The target is a NIF system FeS cluster assembly NifU C-terminal domain-containing protein from unclassified Elusimicrobiota: MPGFYRKKRRKVGPSKNEEKVRRGMAADQQANTAGSLSSRFPSVRGVRVRIAINSLQGVTLDETETVLGPNDAFIIEADCPGRCGSGSFDFAEQVSEALSRLEEEGTAEATCLEPHYGGGSDACGCVARCAFAAEIAPS

The starting design is an 87-residue minibinder: NAKQIKSTIKNLIFVTEYLRKKKKKEGSMSKKKRKELKKSMRQLMDAYKNIRKESLDYLKKSKNKKDKKEIKDLLNELEDLLNILFQ

Predicted structure:
């Protein structure tokens, strides 16, 4: 499921429709680059992905669950909800490696290294934990 | 150190405001989402208790008047926001 964008600083001139079109184009570009689940892993029928994001202090900020079917873009990412304002997490490589080995489940973890929004000296420190479960066709 | 304590309190202020915004929408949440919100609020209270203890220890030992004032002010702000969130 593609689909969200960073908004630039205010511009005189661009309409709300133009900004919406720009967001849609970026999402389509990401989806085309990623390829579909079935095109990348022919034996994989679906993947359930859960991403939980905790603040540096251990408070759970977001939990999401996504199900990728065969025709869905192979995109496994989340925006960081922390004070960084701009951080993101991408688990596609880690899950891709596991699926290439035909692993039916696995986990991955990443930490947001972006600075705090508004310039602070400390890193954001949010931690995303990804867990996936895959349906793999019998050989 | 004082920098880490201040940073932690500022982060918890942000988290408290974040959860307060979510709680305002509690009525439109699914049962699962409300349960997750309650879990997050409990985790926040635990994190607050930890930093409160560390802050009070720093306030007893430190001679740095500027840092002590800043930590007191931040902790008071956090506590005010927590009172609103947990009403």
């Amino acid at each position: 499921m593609p689909g969200f964008y960073r908004k630039k600083r205010r511009k005189v001139g661009p309409s709300k429709n133009e900004e919406k079109v720009r967001r849609g184009m970026a999402a389509d570009q990401q989806a085309n680059t990623a390829g579909s689940l079935s095109s990348r892993f022919p034996s994989v029928r679906g993947v359930r992905v859960r991403i939980a994001i905790n603040s540096l202090q251990g408070v759970t900020l977001d939990e999401t669950e996504t199900v990728l079917g065969p025709n869905d873009a192979f995109i496994i990412e989340a925006d960081c909800p922390g004070r960084c304002g701009s951080g993101s997490f991408d688990f596609a490589e880690q899950v891709s490696e596991a699926l290439s080995r035909l692993e039916e489940e696995g986990t991955a973890e990443a930490t947001c290294l972006e600075p705090h929004y508004g310039g602070g000296s400390d890193a954001c420190g949010c931690v995303a934990r990804c867990a996936f479960a895959a349906e793999i066709a019998p050989s | 150190n004082a920098k880490q304590i201040k940073s932690t309190i500022k982060n918890l202020i942000f988290v408290t405001e974040y959860l307060r915004k979510k709680k305002k929408k509690e009525g439109s949440m699914s049962k699962k989402k409300r349960k997750e919100l309650k879990k997050s609020m409990r985790q926040l209270m635990d994190a607050y208790k930890n930093i409160r203890k560390e802050s009070l220890d720093y306030l007893k030992k430190s001679k740095n008047k500027k840092d002590k004032k800043e930590i007191k002010d931040l902790l008071n702000e956090l506590e005010d926001l927590l009172n609103i969130l947990f009403q």

The site centres on target residues Ser55 to Glu65, which run from a loop into a strand, and on loop residues Pro81, Gly82, Arg83 and His116. Binder helix 1 spans both regions, while helix 2 lies along target Val59, Thr60 and Glu63. All structures and binding effects described here are computational predictions rather than measurements.

Trial 1. Carrying p.Lys22Glu + p.Gln43Met, the binder is predicted to bind far more weakly than the starting design. Binder Lys22 forms a salt bridge with target Asp62 and a hydrogen bond to the Leu61 backbone, while binder Gln43 rests against target Val59 and hydrogen-bonds to Thr60. The variant cannot be placed reliably on the target. Glutamate may repel Asp62, and methionine lacks the bonding amide, but the two effects are not separable.

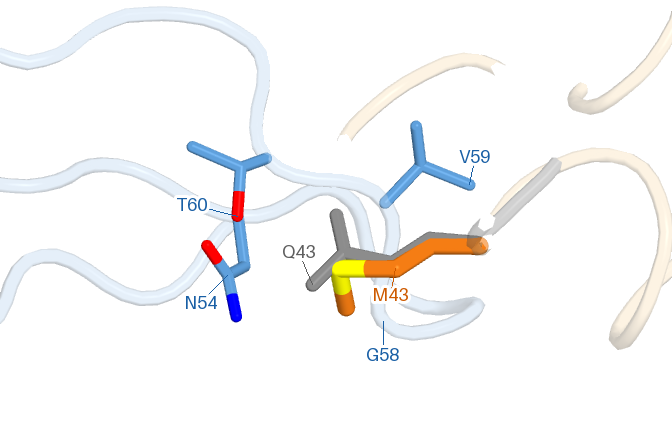
The p.Gln43Met replacement is overlaid on the earlier pose, with the old side chain gray, the new one orange, and target Asn54, Gly58, Val59 and Thr60 blue. In every panel, a dashed line is a polar contact in that particular model; the text counts only contacts that most of the models share.

Trial 2. The p.Val15Leu + p.Glu36Gln variant is expected to bind the target worse. Binder Val15 makes hydrophobic contact with target Val59 and Leu61, and binder Glu36 sits near the similarly charged target Glu63. The new contacts are uncertain. Since glutamine should ease the charge repulsion, crowding by the larger leucine is the more plausible cause, although it is not tested alone.

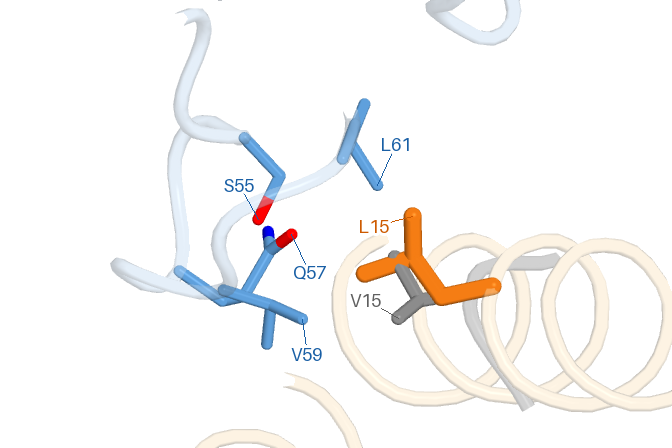
The p.Val15Leu replacement is shown with target Ser55, Gln57, Val59 and Leu61.

Trial 3. The model suggests that p.Phe14Ile leaves affinity far lower than before. On binder helix 1, Phe14 lies against target Gly82 and Arg83, and with isoleucine no dependable binding arrangement emerges. Glycine leaves the loop backbone exposed, and a flat ring probably covers that surface better than a branched aliphatic group.

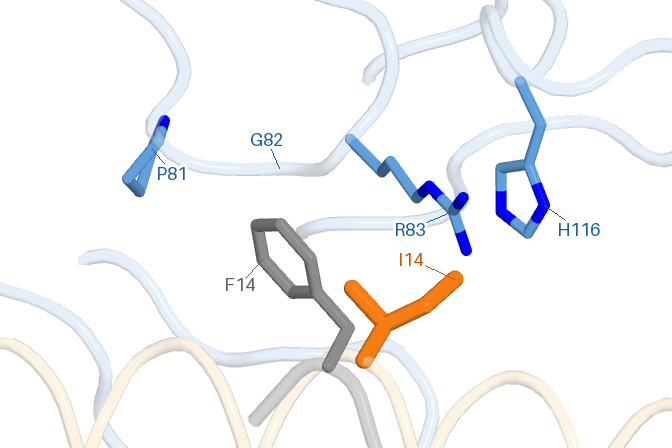
The p.Phe14Ile replacement is shown with target Pro81, Gly82, Arg83 and His116.

Trial 4. The pair p.Thr8His + p.Ser40Asn renders the binder much less potent in predicted binding. Binder Thr8 touches target Gln57, and binder Ser40 hydrogen-bonds to the backbone of target Thr60. Both small residues become bulkier, and the variant's position on the target is unresolved. Either replacement could hold its helix too far from the surface.

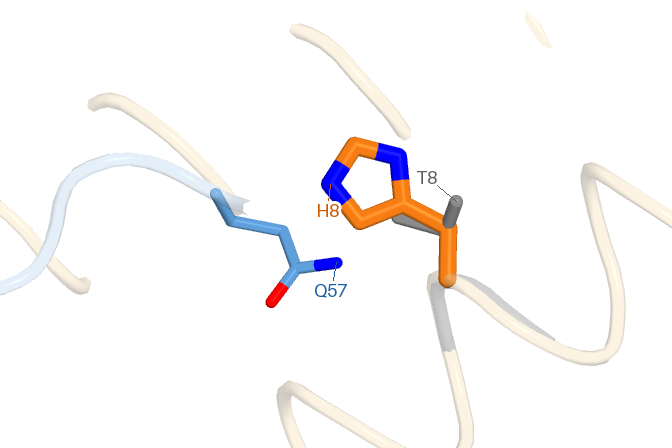
The p.Thr8His replacement is overlaid on the earlier pose beside target Gln57.

Trial 5. The computed interface for p.Phe14Gln is likely far worse than that of the running best. Glutamine offers hydrogen bonds in place of the binder ring that covers target Gly82 and Arg83, yet it yields no credible complex. A flexible polar chain apparently substitutes for that ring no better than isoleucine does.

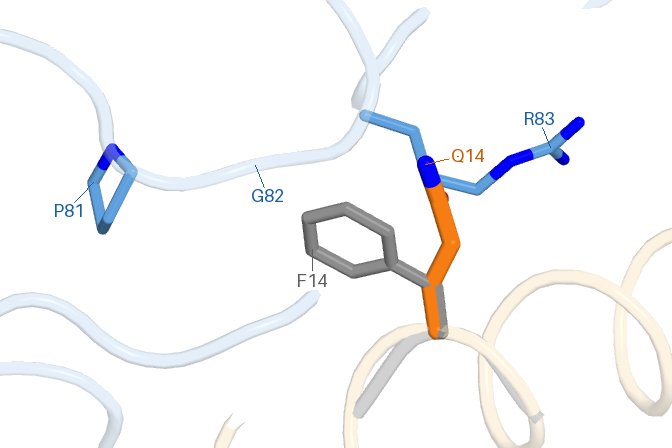
The p.Phe14Gln replacement is overlaid on the earlier pose beside target Pro81, Gly82 and Arg83.

Trial 6. The effect of p.Glu36Arg is a large boost in predicted binding, and the variant becomes the running best. On binder helix 2, an acid facing target Glu63 gives way to a base that forms a salt bridge with it. Elsewhere, binder Tyr18 loses its hydrogen bond to the target Leu61 backbone. The gain plausibly reflects the end of the charge repulsion, and this trial alone cannot say whether the bridge adds anything further.

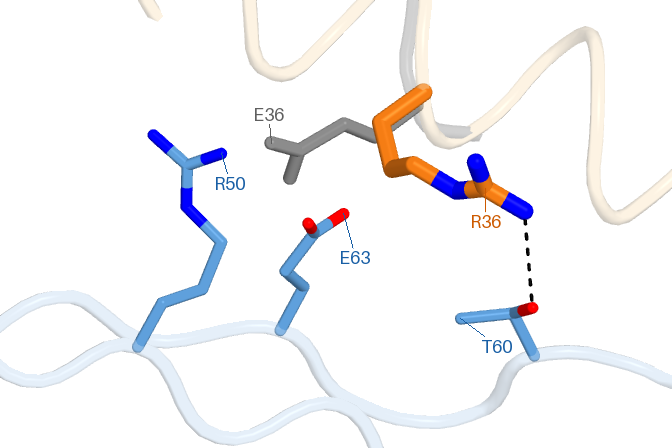
The p.Glu36Arg replacement is shown with target Arg50, Thr60 and Glu63.

Trial 7. Carrying p.Tyr18Arg, the binder is severely impaired in modelled binding relative to the running best. Binder Tyr18 lies against target Leu61 and Pro81 and hydrogen-bonds to Asp62, linking the strand and the neighbouring loop. Arginine could in principle pair with Asp62, but no trustworthy placement results. The ring's hydrophobic contact is probably hard to replace.

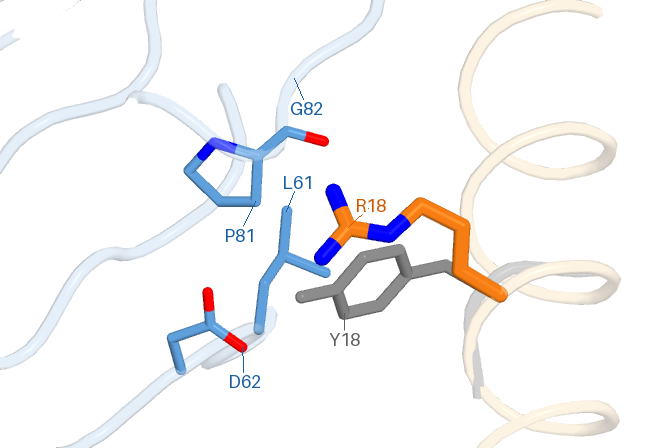
The p.Tyr18Arg replacement is overlaid on the earlier pose beside target Leu61, Asp62, Pro81 and Gly82.

Trial 8. The p.Lys10Glu variant is predicted to bind better, and Glu10 is carried forward with Arg36. Both the old and the new side chain on binder helix 1 only graze target Arg83, so direct contacts do not explain the gain. A negative charge near that arginine may simply be more favorable than a positive one.

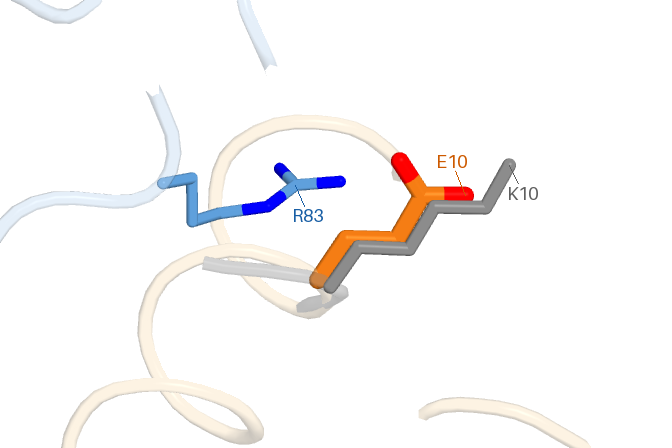
The p.Lys10Glu replacement is shown with target Arg83.

Trial 9. The model suggests that p.Gly27Asn leaves affinity about where it was. Neither glycine nor asparagine at this position, late in binder helix 1, makes lasting contact with the target, which fits the neutral result. The running best keeps Gly27.

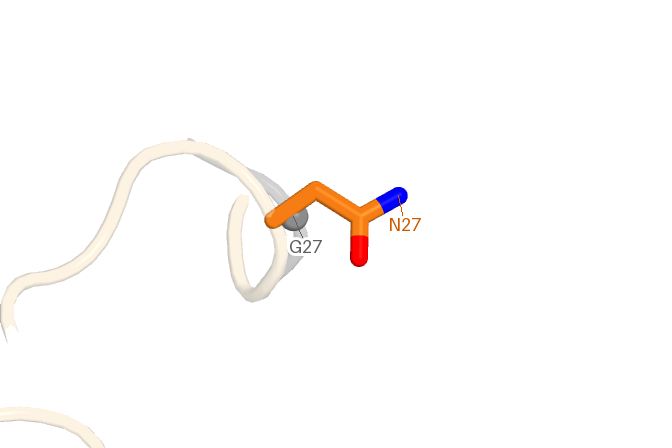
The p.Gly27Asn replacement is shown with no target residue near enough to draw.

Trial 10. In the prediction, p.Arg36Gln renders the binder neither appreciably more nor less potent. Binder Arg36 lies against target Glu63 and pairs with its charge, whereas glutamine makes only glancing contact. The salt bridge thus appears dispensable, which suggests that the gain in trial 6 comes mainly from removing the acid. It also points further toward Leu15 as the liability in trial 2. Arg36 stays in the running best.

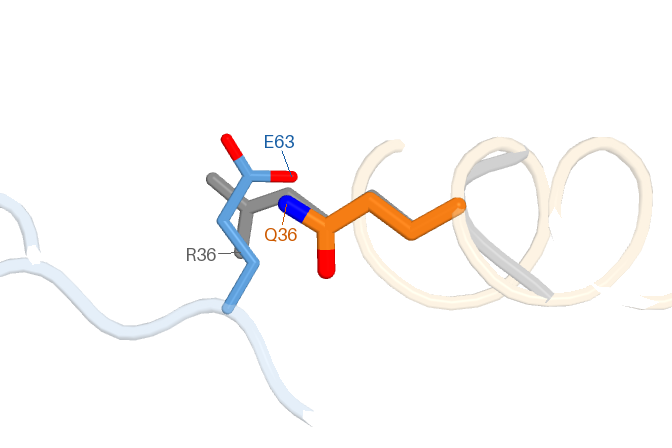
The p.Arg36Gln replacement is shown with target Glu63.

Trial 11. The modelled interface for p.Phe14Asp + p.Leu19Phe is likely much poorer than that of the running best. There, binder Phe14 covers target Pro81, Gly82 and Arg83, while binder Leu19 just brushes target Val59 and Thr60. The variant has no well-defined bound arrangement. Loss of the ring at position 14 would match trials 3 and 5, although added bulk at position 19 may also contribute.

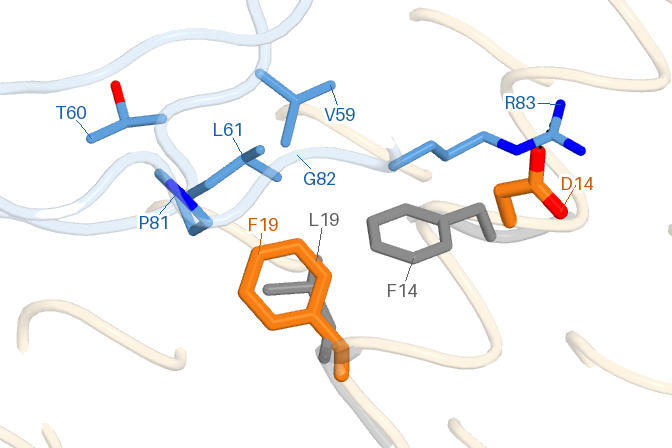
The p.Phe14Asp + p.Leu19Phe replacements are shown with target Val59 to Leu61 and Pro81 to Arg83.

Trial 12. What p.Asn11Tyr does is sharply reduce predicted binding. Binder Asn11 hydrogen-bonds to target Arg83, and the tyrosine variant cannot be positioned with any certainty. A large aromatic group probably does not fit among the target loops where the short polar side chain sits.

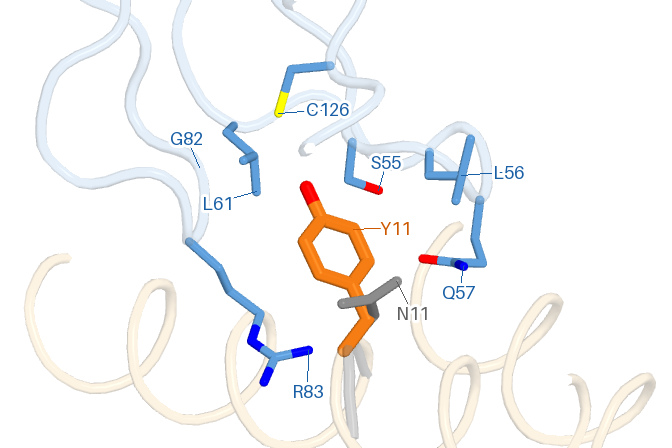
The p.Asn11Tyr replacement is overlaid on the earlier pose among target residues including Gln57, Leu61, Gly82 and Arg83.

Trial 13. Carrying p.Glu10Gln + p.Gln43Ser, the binder is greatly impaired in predicted binding. Binder position 10 remains at the fringe of target Arg83 but loses its charge. On helix 2, Gln43 rests on target Val59 and hydrogen-bonds to the backbone and side chain of Thr60, whereas serine only skims Gly58 to Thr60. Serine seems too short to keep these interactions, though the lost charge may share responsibility.

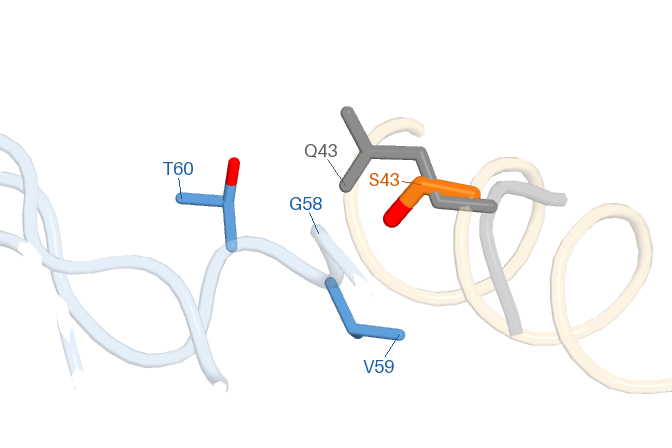
The p.Gln43Ser replacement is shown with target Gly58, Val59 and Thr60.

Trial 14. The p.Arg36His + p.Ser40Leu variant is expected to bind far worse. It gives up the binder arginine that pairs with target Glu63 and the hydroxyl that bonds to the target Thr60 backbone, and its own contacts cannot be assigned. Because position 36 tolerates glutamine, the bulky, nonpolar Leu40 is the likelier cause, but an effect of histidine is not excluded.

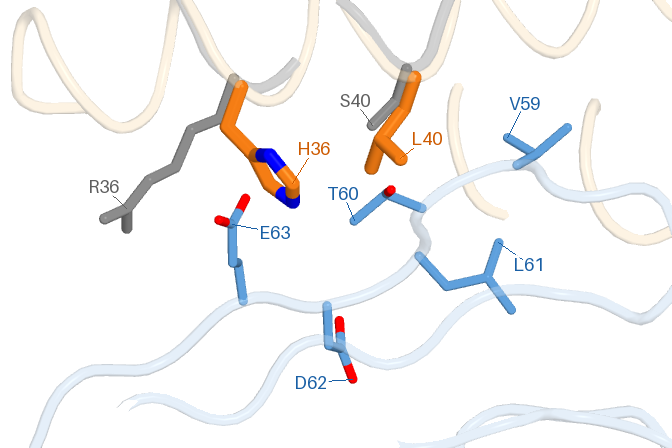
The p.Arg36His + p.Ser40Leu replacements are overlaid on the earlier pose beside target Val59 to Glu63.

Trial 15. The model suggests that p.Asn11Asp + p.Phe14His leaves affinity higher than before, and both replacements join the running best. Where binder Asn11 hydrogen-bonds to target Arg83, Asp11 forms a salt bridge with it, lies against Gln57, and hydrogen-bonds to Gln57 and His116. Binder His14 keeps a flat ring against target Gly82 and Arg83 and adds hydrogen bonds to the backbone of Pro81 and Gly82. Binder Glu10 also settles against Arg83. Both replacements roughly preserve shape while adding complementary polarity, which may explain the gain, but neither can be credited alone.

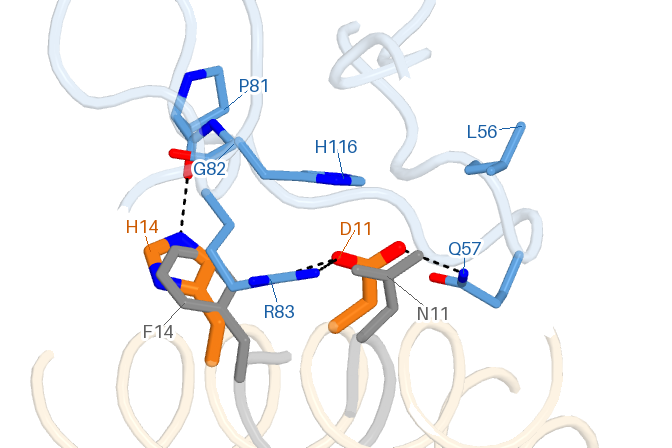
The p.Asn11Asp + p.Phe14His replacements are shown with target Leu56, Gln57, Pro81, Gly82, Arg83 and His116.

Trial 16. The replacement p.Ser40Met renders the binder far less potent in computed binding. Methionine cannot reproduce the hydrogen bond from binder Ser40 to the target Thr60 backbone, and no reliable complex is obtained. This isolated change agrees with the paired asparagine and leucine variants: helix 2 probably approaches the target too closely here to admit a larger side chain.

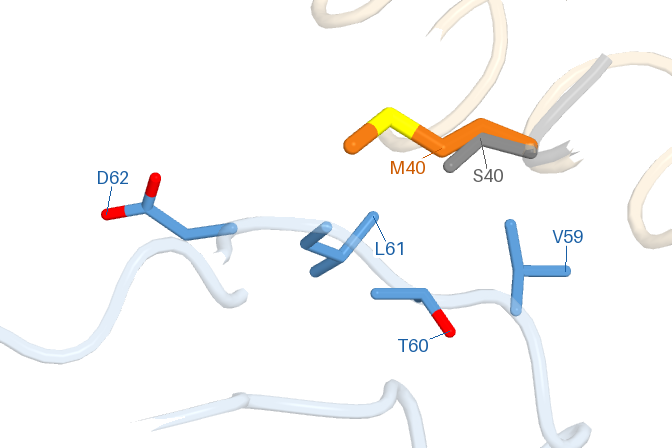
The p.Ser40Met replacement is shown with target Val59, Thr60, Leu61 and Asp62.

Trial 17. The predicted interface for p.Arg52Lys is likely about equal to that of the running best. The exchange preserves a positive charge on binder helix 2, and neither side chain consistently reaches the target. Arg52 is retained.

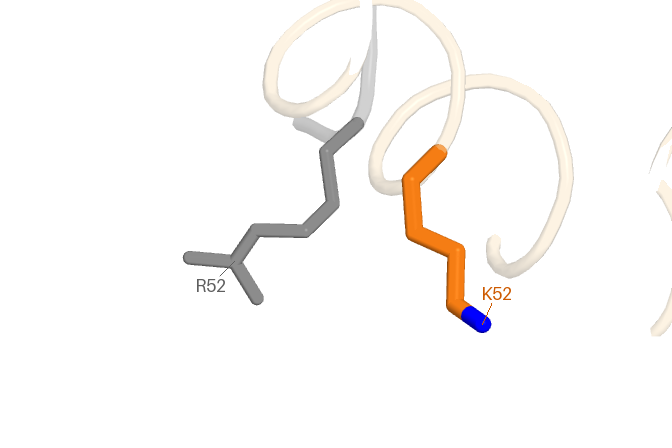
The p.Arg52Lys replacement is shown with no target residue within drawing range.

Trial 18. The effect of p.Leu12Arg is a steep reduction in predicted binding. On binder helix 1, Leu12 sits against target Gln57, and with arginine the bound geometry becomes uncertain. A long, charged side chain may disrupt this close contact, and it adds positive charge to a stretch of helix where acids appear to be preferred.

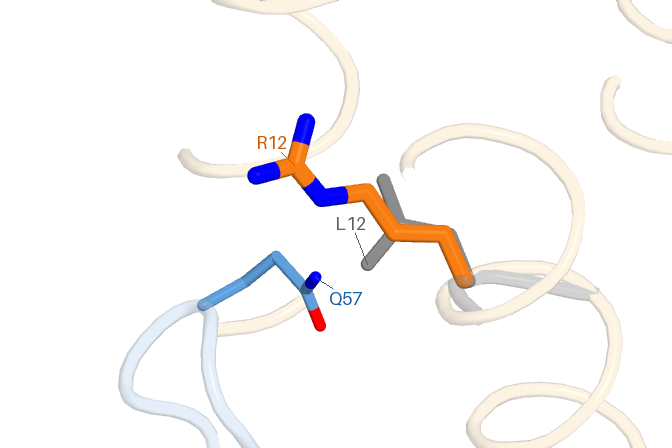
The p.Leu12Arg replacement is overlaid on the earlier pose beside target Gln57.

The best design overall comes from trial 15 and carries p.Lys10Glu + p.Asn11Asp + p.Phe14His + p.Glu36Arg. Its interface is modelled with confidence, and it is predicted to bind far better than the starting design.

Its sequence is: NAKQIKSTIEDLIHVTEYLRKKKKKEGSMSKKKRKRLKKSMRQLMDAYKNIRKESLDYLKKSKNKKDKKEIKDLLNELEDLLNILFQ

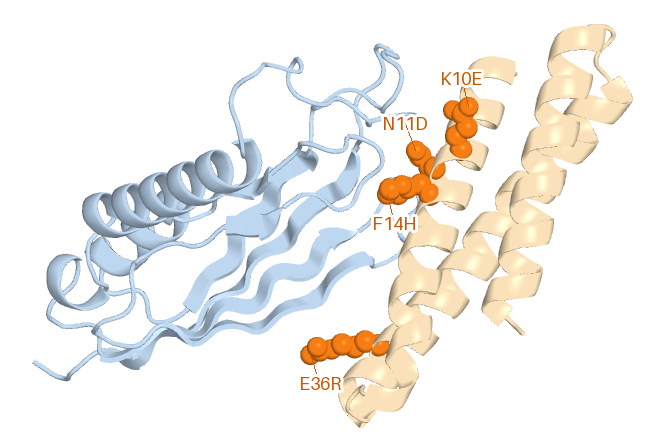
The whole final complex is shown with the target pale blue, the binder pale orange, and the side chains that differ from the start as orange spheres.

Around target Arg83, the predictions favor acidic residues and a flat ring on binder helix 1. Glu10 and Asp11 both form salt bridges with that arginine in the final complex. Position 14 suits phenylalanine or, alongside Asp11, histidine, which also bonds to the loop backbone. Isoleucine or glutamine at 14 and tyrosine at 11 are strongly disfavored.

Along target Gln57 to Asp62, the predictions favor keeping the starting contacts. Binder Thr8 and Leu12 meet Gln57, binder Val15 and Leu44 cover the hydrophobic patch around Val59, and binder Tyr18 and Lys22 engage Leu61 and Asp62. Target Thr60 appears to call for a small hydrogen-bonding residue at binder position 40 and a longer amide at 43. The evidence is most direct for Leu12, Tyr18 and Ser40, since positions 8, 15, 22 and 43 change only in pairs and Leu44 is untested. Opposite target Glu63, arginine and glutamine serve about equally at binder position 36. The designs that the predictions favor avoid an acid there, arginine at 12 or 18, and bulk at 40.